Scientist: The target is a polyketide cyclase from Agromyces, with the sequence MRSTGSRLVAAPAAAVRSVLLSPTTLPEWNPAFVALGGAGAAVVGDEHPLTVLGGLRGVFTYTAVQPARVEMEWQVPGLAEWCAWQLEDTPEGTLVVHEVERRGALAVVLGGGTAALPGLRLQRLADVINRRGAGGGPEIEIHT

The starting binder is a 112-residue nanobody: EVQLVESGGGLVQAGGSLRLSCVASGIIDSKYWMAWYRQPPGNERDWVATIRNSRRYYADSVKGRFTVSRDNAKNTLYLQMNSLEPEDTATYYCWDGRTKIWGQGTLVTVSS

The two are predicted to dock like this:
């Protein structure tokens, strides 16, 4: 089952990409993950221990890390997911396209509407990005 | 056509501070992103910090040590770098999000 969503995130693509490439902090905003361990760097093929809702344990990996695209794969007993994040830089922010494909019998039992997953994750990503930018320091000189 | 000129780089001891400046020759608009990137010797160019209006974003490796700011009256972007570490050694580049133009860079060397 494959689903796709998109959202304009009011942040530079570099800031969005840096959040996606921080594996051990993904659980802070991505509702798929309860815990994700291992190294803090996003290296293609490196395995990270994973815990999802319900306490299931498995493995997460990055399968592609490119300037405008990040791909991830993870599995737990009965459920496997591939996903992609595509970034397009615009003057107003970053258009983020998120694609999710799930396999396995547990996907039906746990998932409910797979179509809602990209939208929820994109909303959570936008929220964490907004929080990171909200604490900006003062300008040195504000007058024109 | 906008041109960006960075300055303020140099040699500094670990734990020290430097302030980089990026002066734009054309009109910059605070509604658009401006950023600092850096290229360590022998490595790819890495994002450091970005600013738009009152919003500031930082790479995890510099958060809490570096501050990006902008003086619209002077068409100048700043990067205040504190608690410098040898791994901060790089050529630092200014980038304008409206024009997509890069500066020529300023070298920062942090000795241990």
């Amino acid at each position: 089952m494959r689903s796709t969503g998109s959202r304009l995130v009011a942040a530079p693509a570099a800031a969005v990409r840096s959040v996606l490439l921080s594996p051990t902090t993904l659980p802070e905003w991505n509702p798929a993950f309860v815990a994700l361990g291992g190294a803090g760097a996003a290296v293609v093929g490196d395995e990270h221990p994973l815990t999802v809702l319900g306490g299931l344990r498995g493995v997460f990996t990055y399968t592609a890390v490119q300037p405008a695209r990040v791909e991830m794969e993870w599995q737990v007993p009965g459920l496997a997911e591939w996903c992609a994040w595509q970034l397009e830089d615009t003057p107003e922010g970053t258009l983020v396209v998120h694609e999710v494909e799930r396999r396995g019998a547990l996907a039906v039992v746990l998932g409910g509407g797979t179509a809602a997953l990209p939208g929820l994750r994109l909303q959570r990503l936008a929220d964490v990005i907004n929080r990171r930018g909200a604490g900006g320091g003062p300008e040195i000189e504000i007058h024109t | 056509e906008v041109q960006l000129v960075e300055s303020g780089g140099g040699l500094v001891q670990a734990g020290g501070s430097l302030r980089l400046s990026c002066v734009a020759s054309g009109i910059i608009d605070s509604k658009y992103w401006m950023a600092w990137y850096r290229q360590p010797p022998g490595n790819e160019r890495d994002w450091v910090a970005t600013i738009r209006n009152s919003r500031r974003y930082y790479a995890d490796s510099v958060k809490g040590r570096f501050t990006v700011s902008r003086d619209n009256a002077k068409n100048t972007l700043y990067l205040q770098m504190n608690s410098l570490e040898p791994e901060d050694t790089a050529t630092y580049y200014c980038w304008d999000g409206r024009t997509k133009i890069w500066g020529q860079g300023t070298l920062v060397t942090v000795s241990s």

With residues numbered sequentially along each chain, rather than by an antibody scheme, where do the two meet?

Colleague: The structures and binding effects here all come from computation, not measurement. In the binder's CDR1, Tyr32 rests on target Pro91, and Trp33 covers the target loop from Ala10 to Pro12. Framework Trp47 lies against the target's helical Ala14, Ala15 and Ser18. CDR2 spans from target Pro12 to the helix around Asn130 and the glycine-rich stretch beyond.

Scientist: Take S54D+G97N. Binder Ser54 grazes target Gly133 and Gly136, while Gly97, in CDR3, has no steady contact. Will the target be bound less tightly?

Colleague: Yes, far less tightly, by prediction, so the starting design remains the running best. No reliable binding pose emerges, and the sparse original contacts don't explain why.

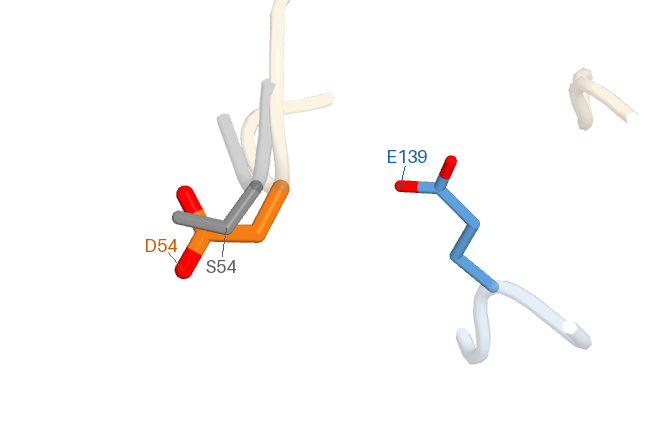
S54D near target Glu139, with the old side chain gray, the new one orange and target residues blue. Only one of the repeated predictions is pictured each time, with dashes for its possible hydrogen bonds; the text follows the consensus of the predictions, so the two can differ.

Scientist: S54R+R56Q changes that same serine and binder Arg56, which lies against target Gly136 and forms a salt bridge with Glu139. Is it positive, negative or null for affinity?

Colleague: Strongly negative in the prediction, with no dependable pose. Glutamine cannot keep the salt bridge, and arginine may be too bulky at 54, but the two effects can't be separated.

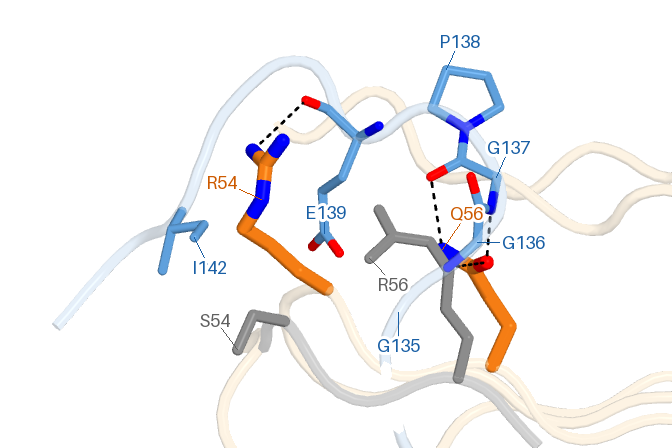
S54R+R56Q beside the target stretch from Gly135 to Glu139.

Scientist: Binder Arg55 hydrogen-bonds to target Asn130, including its backbone, while binder Thr99 has no stable partner. True or false: with R55L+T99N, the binder no longer binds as well as the running best.

Colleague: True, it is predicted to bind far less well, and its placement becomes uncertain. Leucine's side chain cannot donate hydrogen bonds, which may account for the loss, though position 99 changes too.

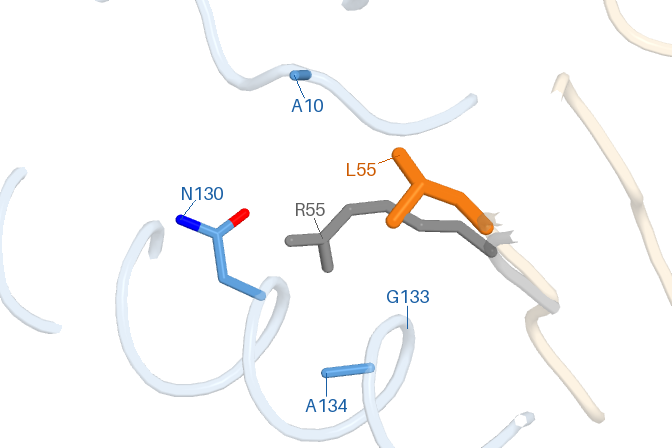
R55L with target Ala10, Asn130, Gly133 and Ala134.

Scientist: R55Y+R56W puts aromatic rings in place of the binder arginines that hold target Asn130 and Glu139. Does it improve complementarity?

Colleague: No, modelled binding worsens sharply, and no convincing complex forms. Rigid rings probably cannot reproduce the polar contacts of long, flexible, charged side chains.

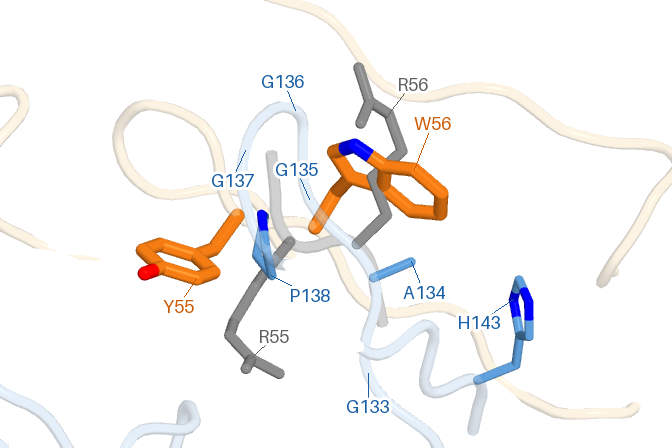
R55Y+R56W alongside target Gly133 through Pro138.

Scientist: S54D+Y57W changes the lightly engaged Ser54 and binder Tyr57. The tyrosine hydrogen-bonds to the target's Ala10 backbone and nestles among Ala11, Pro12, Ala15, Ile129, Arg132 and Gly133. Will the grip loosen?

Colleague: No, it is expected to tighten, and this variant becomes the running best. Trp57 loses the hydrogen bond but keeps the same packing partners. Asp54 has no steady contact, and binder Lys63 comes near target Arg132, a potentially repulsive pairing. The larger indole plausibly fills this mostly nonpolar hollow better, although neither mutation is tested alone.

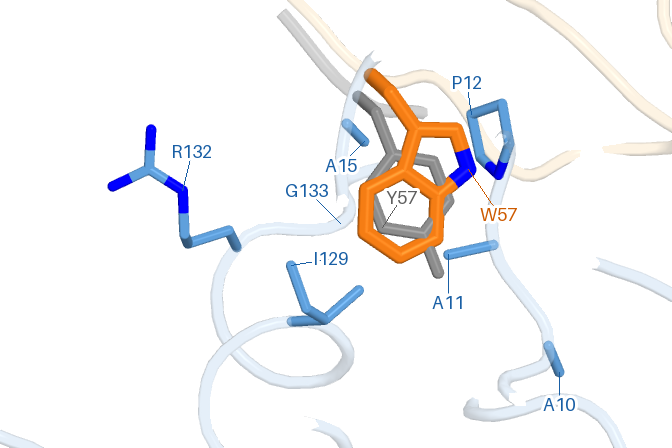
Y57W among target Ala10, Ala11, Pro12, Ala15, Ile129, Arg132 and Gly133.

Scientist: Binder Tyr32 starts out against target Pro91, and Trp57 now occupies that hollow. How would you rate Y32H+W57P for affinity?

Colleague: Very negative, as computed, with no trustworthy pose. Proline removes the broad ring and constrains the backbone, either of which could unseat CDR2. Histidine at 32 may add to the cost.

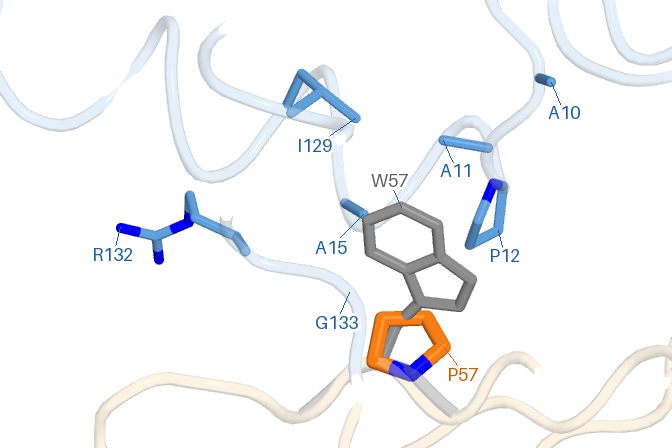
W57P, laid onto the earlier design's pose, with target Ala11, Pro12, Ala15 and Ile129.

Scientist: In the running best, binder Asn53 only brushes target Glu139, and binder Arg56 now just skims target Gly133 and Ala134. True or false: N53R+R56S weakens binding.

Colleague: False; predicted binding is better, and both mutations carry forward. Arg53 finds no lasting partner, but Ser56 makes a backbone-to-backbone hydrogen bond with target Ala134, and binder Asp54 makes one with target Gly136. A smaller residue at 56 may let the two main chains approach each other.

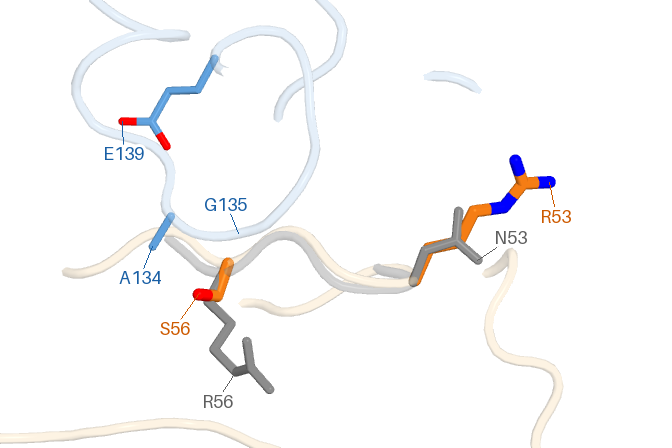
N53R+R56S with target Ala134, Gly135 and Glu139.

Scientist: Binder Trp33 covers target Ala11, Pro12 and Gly93 and hydrogen-bonds to the Pro91 backbone, while binder Asp54 has its new bond to Gly136. Does W33H+D54M improve the fit?

Colleague: No, computed binding is much worse, and the binder has no clear placement. Histidine may be too small to bridge both target loops, and methionine may disturb the backbone pairing.

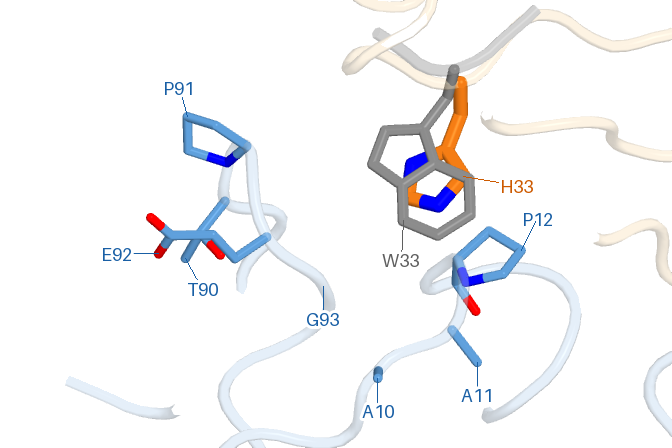
W33H with the target loops Ala10 to Pro12 and Thr90 to Gly93.

Scientist: Binder Arg55 now bonds to the target backbone at Asn130 and Ala134, and Trp57, in its hollow, to the backbone of target Ile129. Will the target be held less tightly after R55L+W57F?

Colleague: Yes, much less tightly in the model, which finds no credible pose. Neither new side chain can donate a hydrogen bond, suggesting that nonpolar bulk alone isn't enough here.

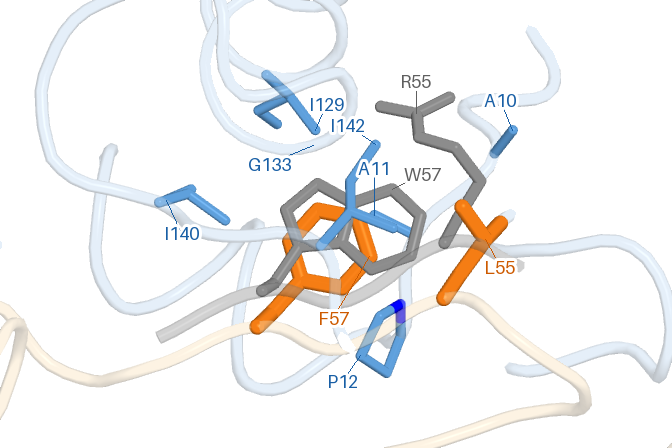
R55L+W57F near target Ala10, Pro12, Ile129 and Gly133.

Scientist: K31L+R55W replaces binder Lys31, which scarcely reaches target Pro91, and the same backbone-binding Arg55. Positive, negative or null?

Colleague: Heavily negative for predicted affinity, with the pose unresolved. Since Lys31 has so little contact, the arginine is the likelier loss. Tryptophan can donate a hydrogen bond, but lacks arginine's charge and fan of donors.

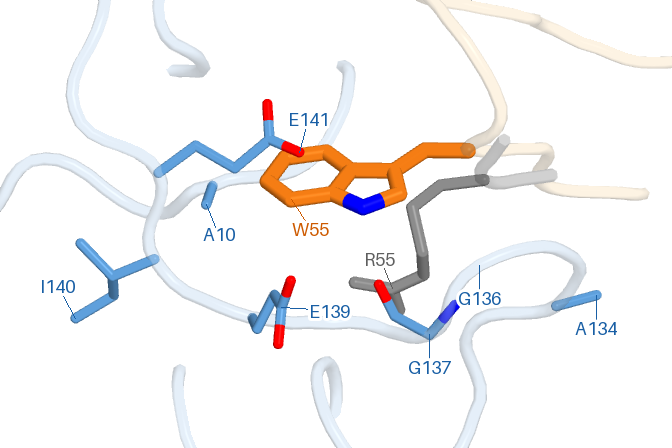
R55W with target Ala10, Ala134, Gly136 and Glu139.

Scientist: Binder Thr50 sits against target Pro12, and binder Ser56 pairs with the target's Ala134 backbone. True or false: T50G+S56F falls short of the running best.

Colleague: True, it is expected to bind far less well, and no pose is convincing. Glycine leaves no side chain to meet Pro12, while phenylalanine may crowd the closely paired backbones.

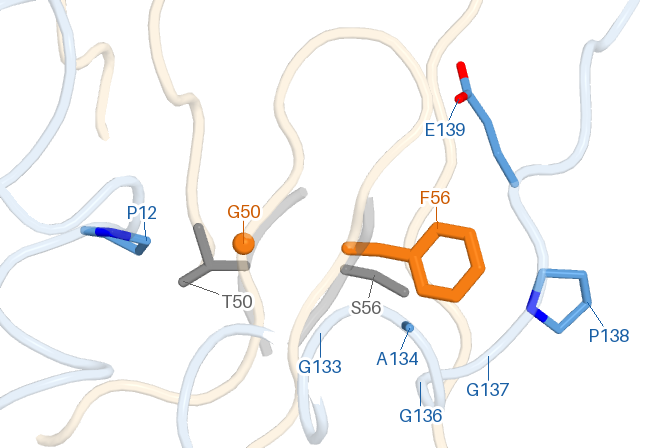
T50G+S56F with target Pro12, Gly133, Ala134 and Gly136.

Scientist: T50L+R52Y enlarges that threonine and replaces binder Arg52, which hydrogen-bonds to the backbone of target Pro91. Is the interface more complementary?

Colleague: No, predicted binding deteriorates greatly, leaving no reliable arrangement. Leucine may overfill the space beside Pro12, or tyrosine may fit poorly against the Pro91 loop.

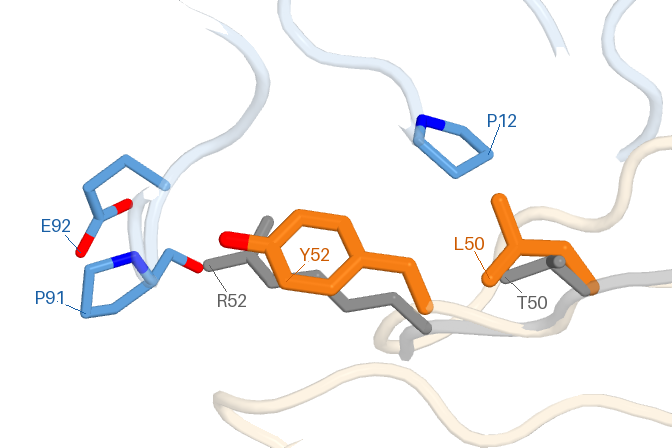
T50L+R52Y, superimposed on the earlier design's pose, with target Pro12, Pro91 and Glu92.

Scientist: Neither Gly97 nor Thr99 in the binder's CDR3 touches the target consistently. Will binding be looser after G97N+T99R?

Colleague: No, it is modelled as tighter, making this the running best. Asn97 hydrogen-bonds to target Asp89, and binder Lys100 gains a salt bridge to the same residue. Binder Trp33 adds packing against target Glu92, though Arg52 loses its bond to Pro91. Engaging the aspartate probably explains the gain, but Arg99, despite having no steady contact, could help indirectly. Notice that S54D and G97N, unfavorable together earlier, are now both retained, so their surroundings seem to matter.

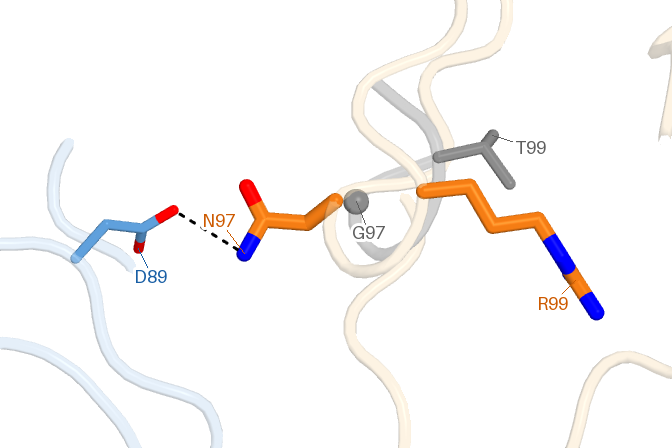
G97N+T99R with target Asp89.

Scientist: Binder Arg55 keeps its bonds to target Asn130 and Ala134 and lies along Gly133, Gly135 and Gly136. Binder Ser56 still pairs with Ala134. How do you rate R55S+S56Y?

Colleague: Strongly negative for computed affinity. Tyr56 keeps the backbone bond and adds packing against target Ala134 and Gly135, but Ser55 has no stable contact, and binder Trp57 loses its bond to target Ile129. Serine seems too short to stand in for arginine, and the extra packing doesn't compensate.

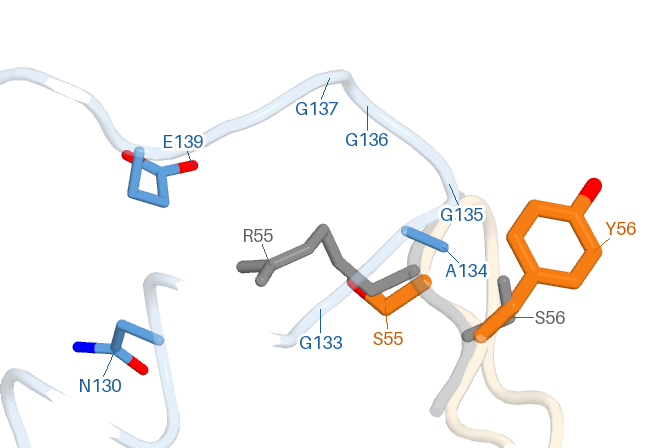
R55S+S56Y with target Asn130 and Gly133 through Gly137.

Scientist: R55Y+S56T alters the same pair along the target's glycine-rich loop. True or false: it binds less well than the running best.

Colleague: True, by a wide predicted margin. Tyr55 reaches further along the target, packing against Gly137 and Glu139 and bonding to their backbones, while Thr56 only grazes the surface. Binder Trp57 loses its Ile129 bond, and binder Asp60 its salt bridge with target Arg132. The new contacts may come at the price of shifting CDR2 away from the helix.

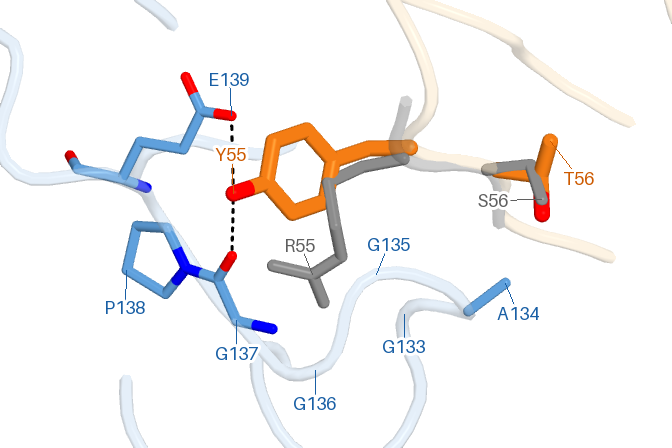
R55Y+S56T beside target Gly133 through Glu139.

Scientist: Binder Trp33 bridges the target's Pro12 and Pro91 loops, and binder Lys100 pairs with target Asp89. Does W33M+K100H improve complementarity?

Colleague: No, expected binding is far weaker. Met33 still touches target Ala11, Pro12 and Gly93, but loses Glu92 and the Pro91 hydrogen bond, and His100 has no steady partner. Binder Tyr32 gains contact with target Pro91, and Asn97 with the target's Thr90 backbone, yet binder Arg55, Trp57 and Asp60 all lose polar contacts. Removing the indole and the charge seems to unsettle the wider interface.

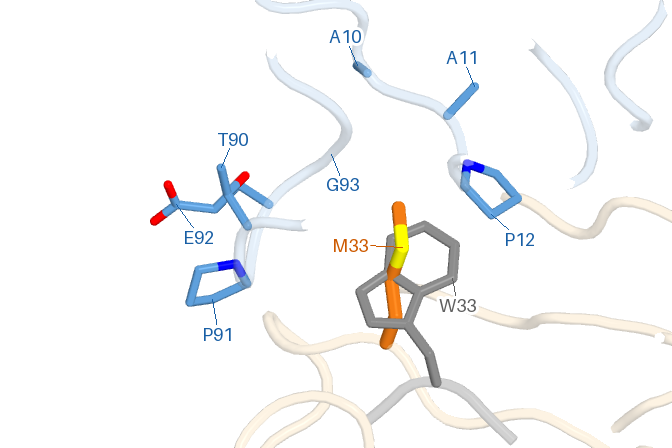
W33M with target Ala10 to Pro12 and Thr90 to Gly93.

Scientist: Binder Thr50 rests on target Pro12, and binder Asn97 bonds to target Asp89. Will the target be bound less tightly after T50P+N97G?

Colleague: Yes, far less tightly by prediction, with no well-defined pose. Glycine lacks the amide side chain that meets Asp89, and proline may distort the strand leading into CDR2.

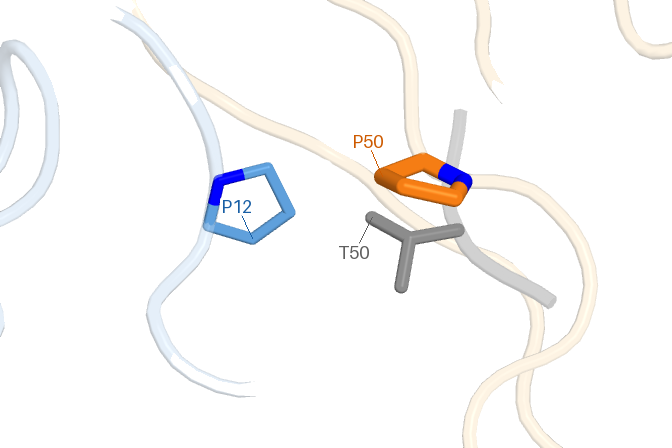
T50P beside target Pro12.

Scientist: Which design is best overall?

Colleague: The one carrying N53R+S54D+R56S+Y57W+G97N+T99R. It has a confidently modelled interface and is predicted to bind far better than the start. Its sequence is EVQLVESGGGLVQAGGSLRLSCVASGIIDSKYWMAWYRQPPGNERDWVATIRRDRSWYADSVKGRFTVSRDNAKNTLYLQMNSLEPEDTATYYCWDNRRKIWGQGTLVTVSS

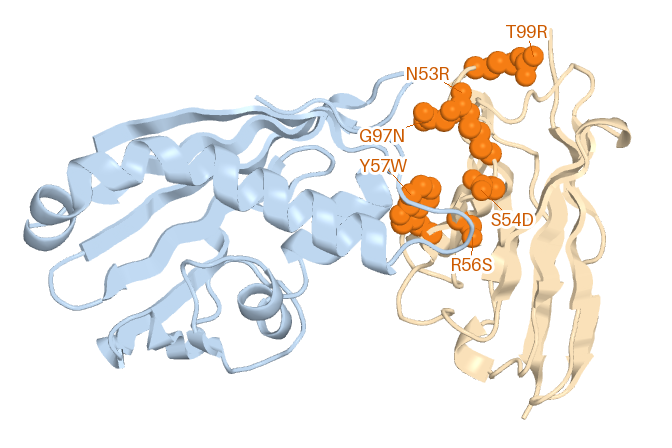
The whole final complex, with the target pale blue, the binder pale orange and side chains that differ from the start as orange spheres.

Scientist: So what does this target want from a binder?

Colleague: The predictions favor broad rings against its alanines and prolines, with hydrogen bonds to its exposed backbone. Tryptophans at binder positions 33 and 57 supply both, supported by Trp47 and a compact Thr50. Along the target's glycine-rich loop, they favor arginine at 55, flanked by Asp54 and a small Ser56 that pair through their backbones. Polar partners complete the interface: binder Asn97 and Lys100 for target Asp89, and binder Asp60 and Lys63 for the side chain and backbone, respectively, of target Arg132.

They disfavor replacing Arg55, whether with leucine, serine or an aromatic residue, shrinking the rings at 33 or 57, and putting aromatics at 56. Glycine, leucine and proline at 50 also appear only in variants with much weaker predicted binding. Because every variant carries two mutations, these preferences are inferences, with Arg55 the most consistently supported.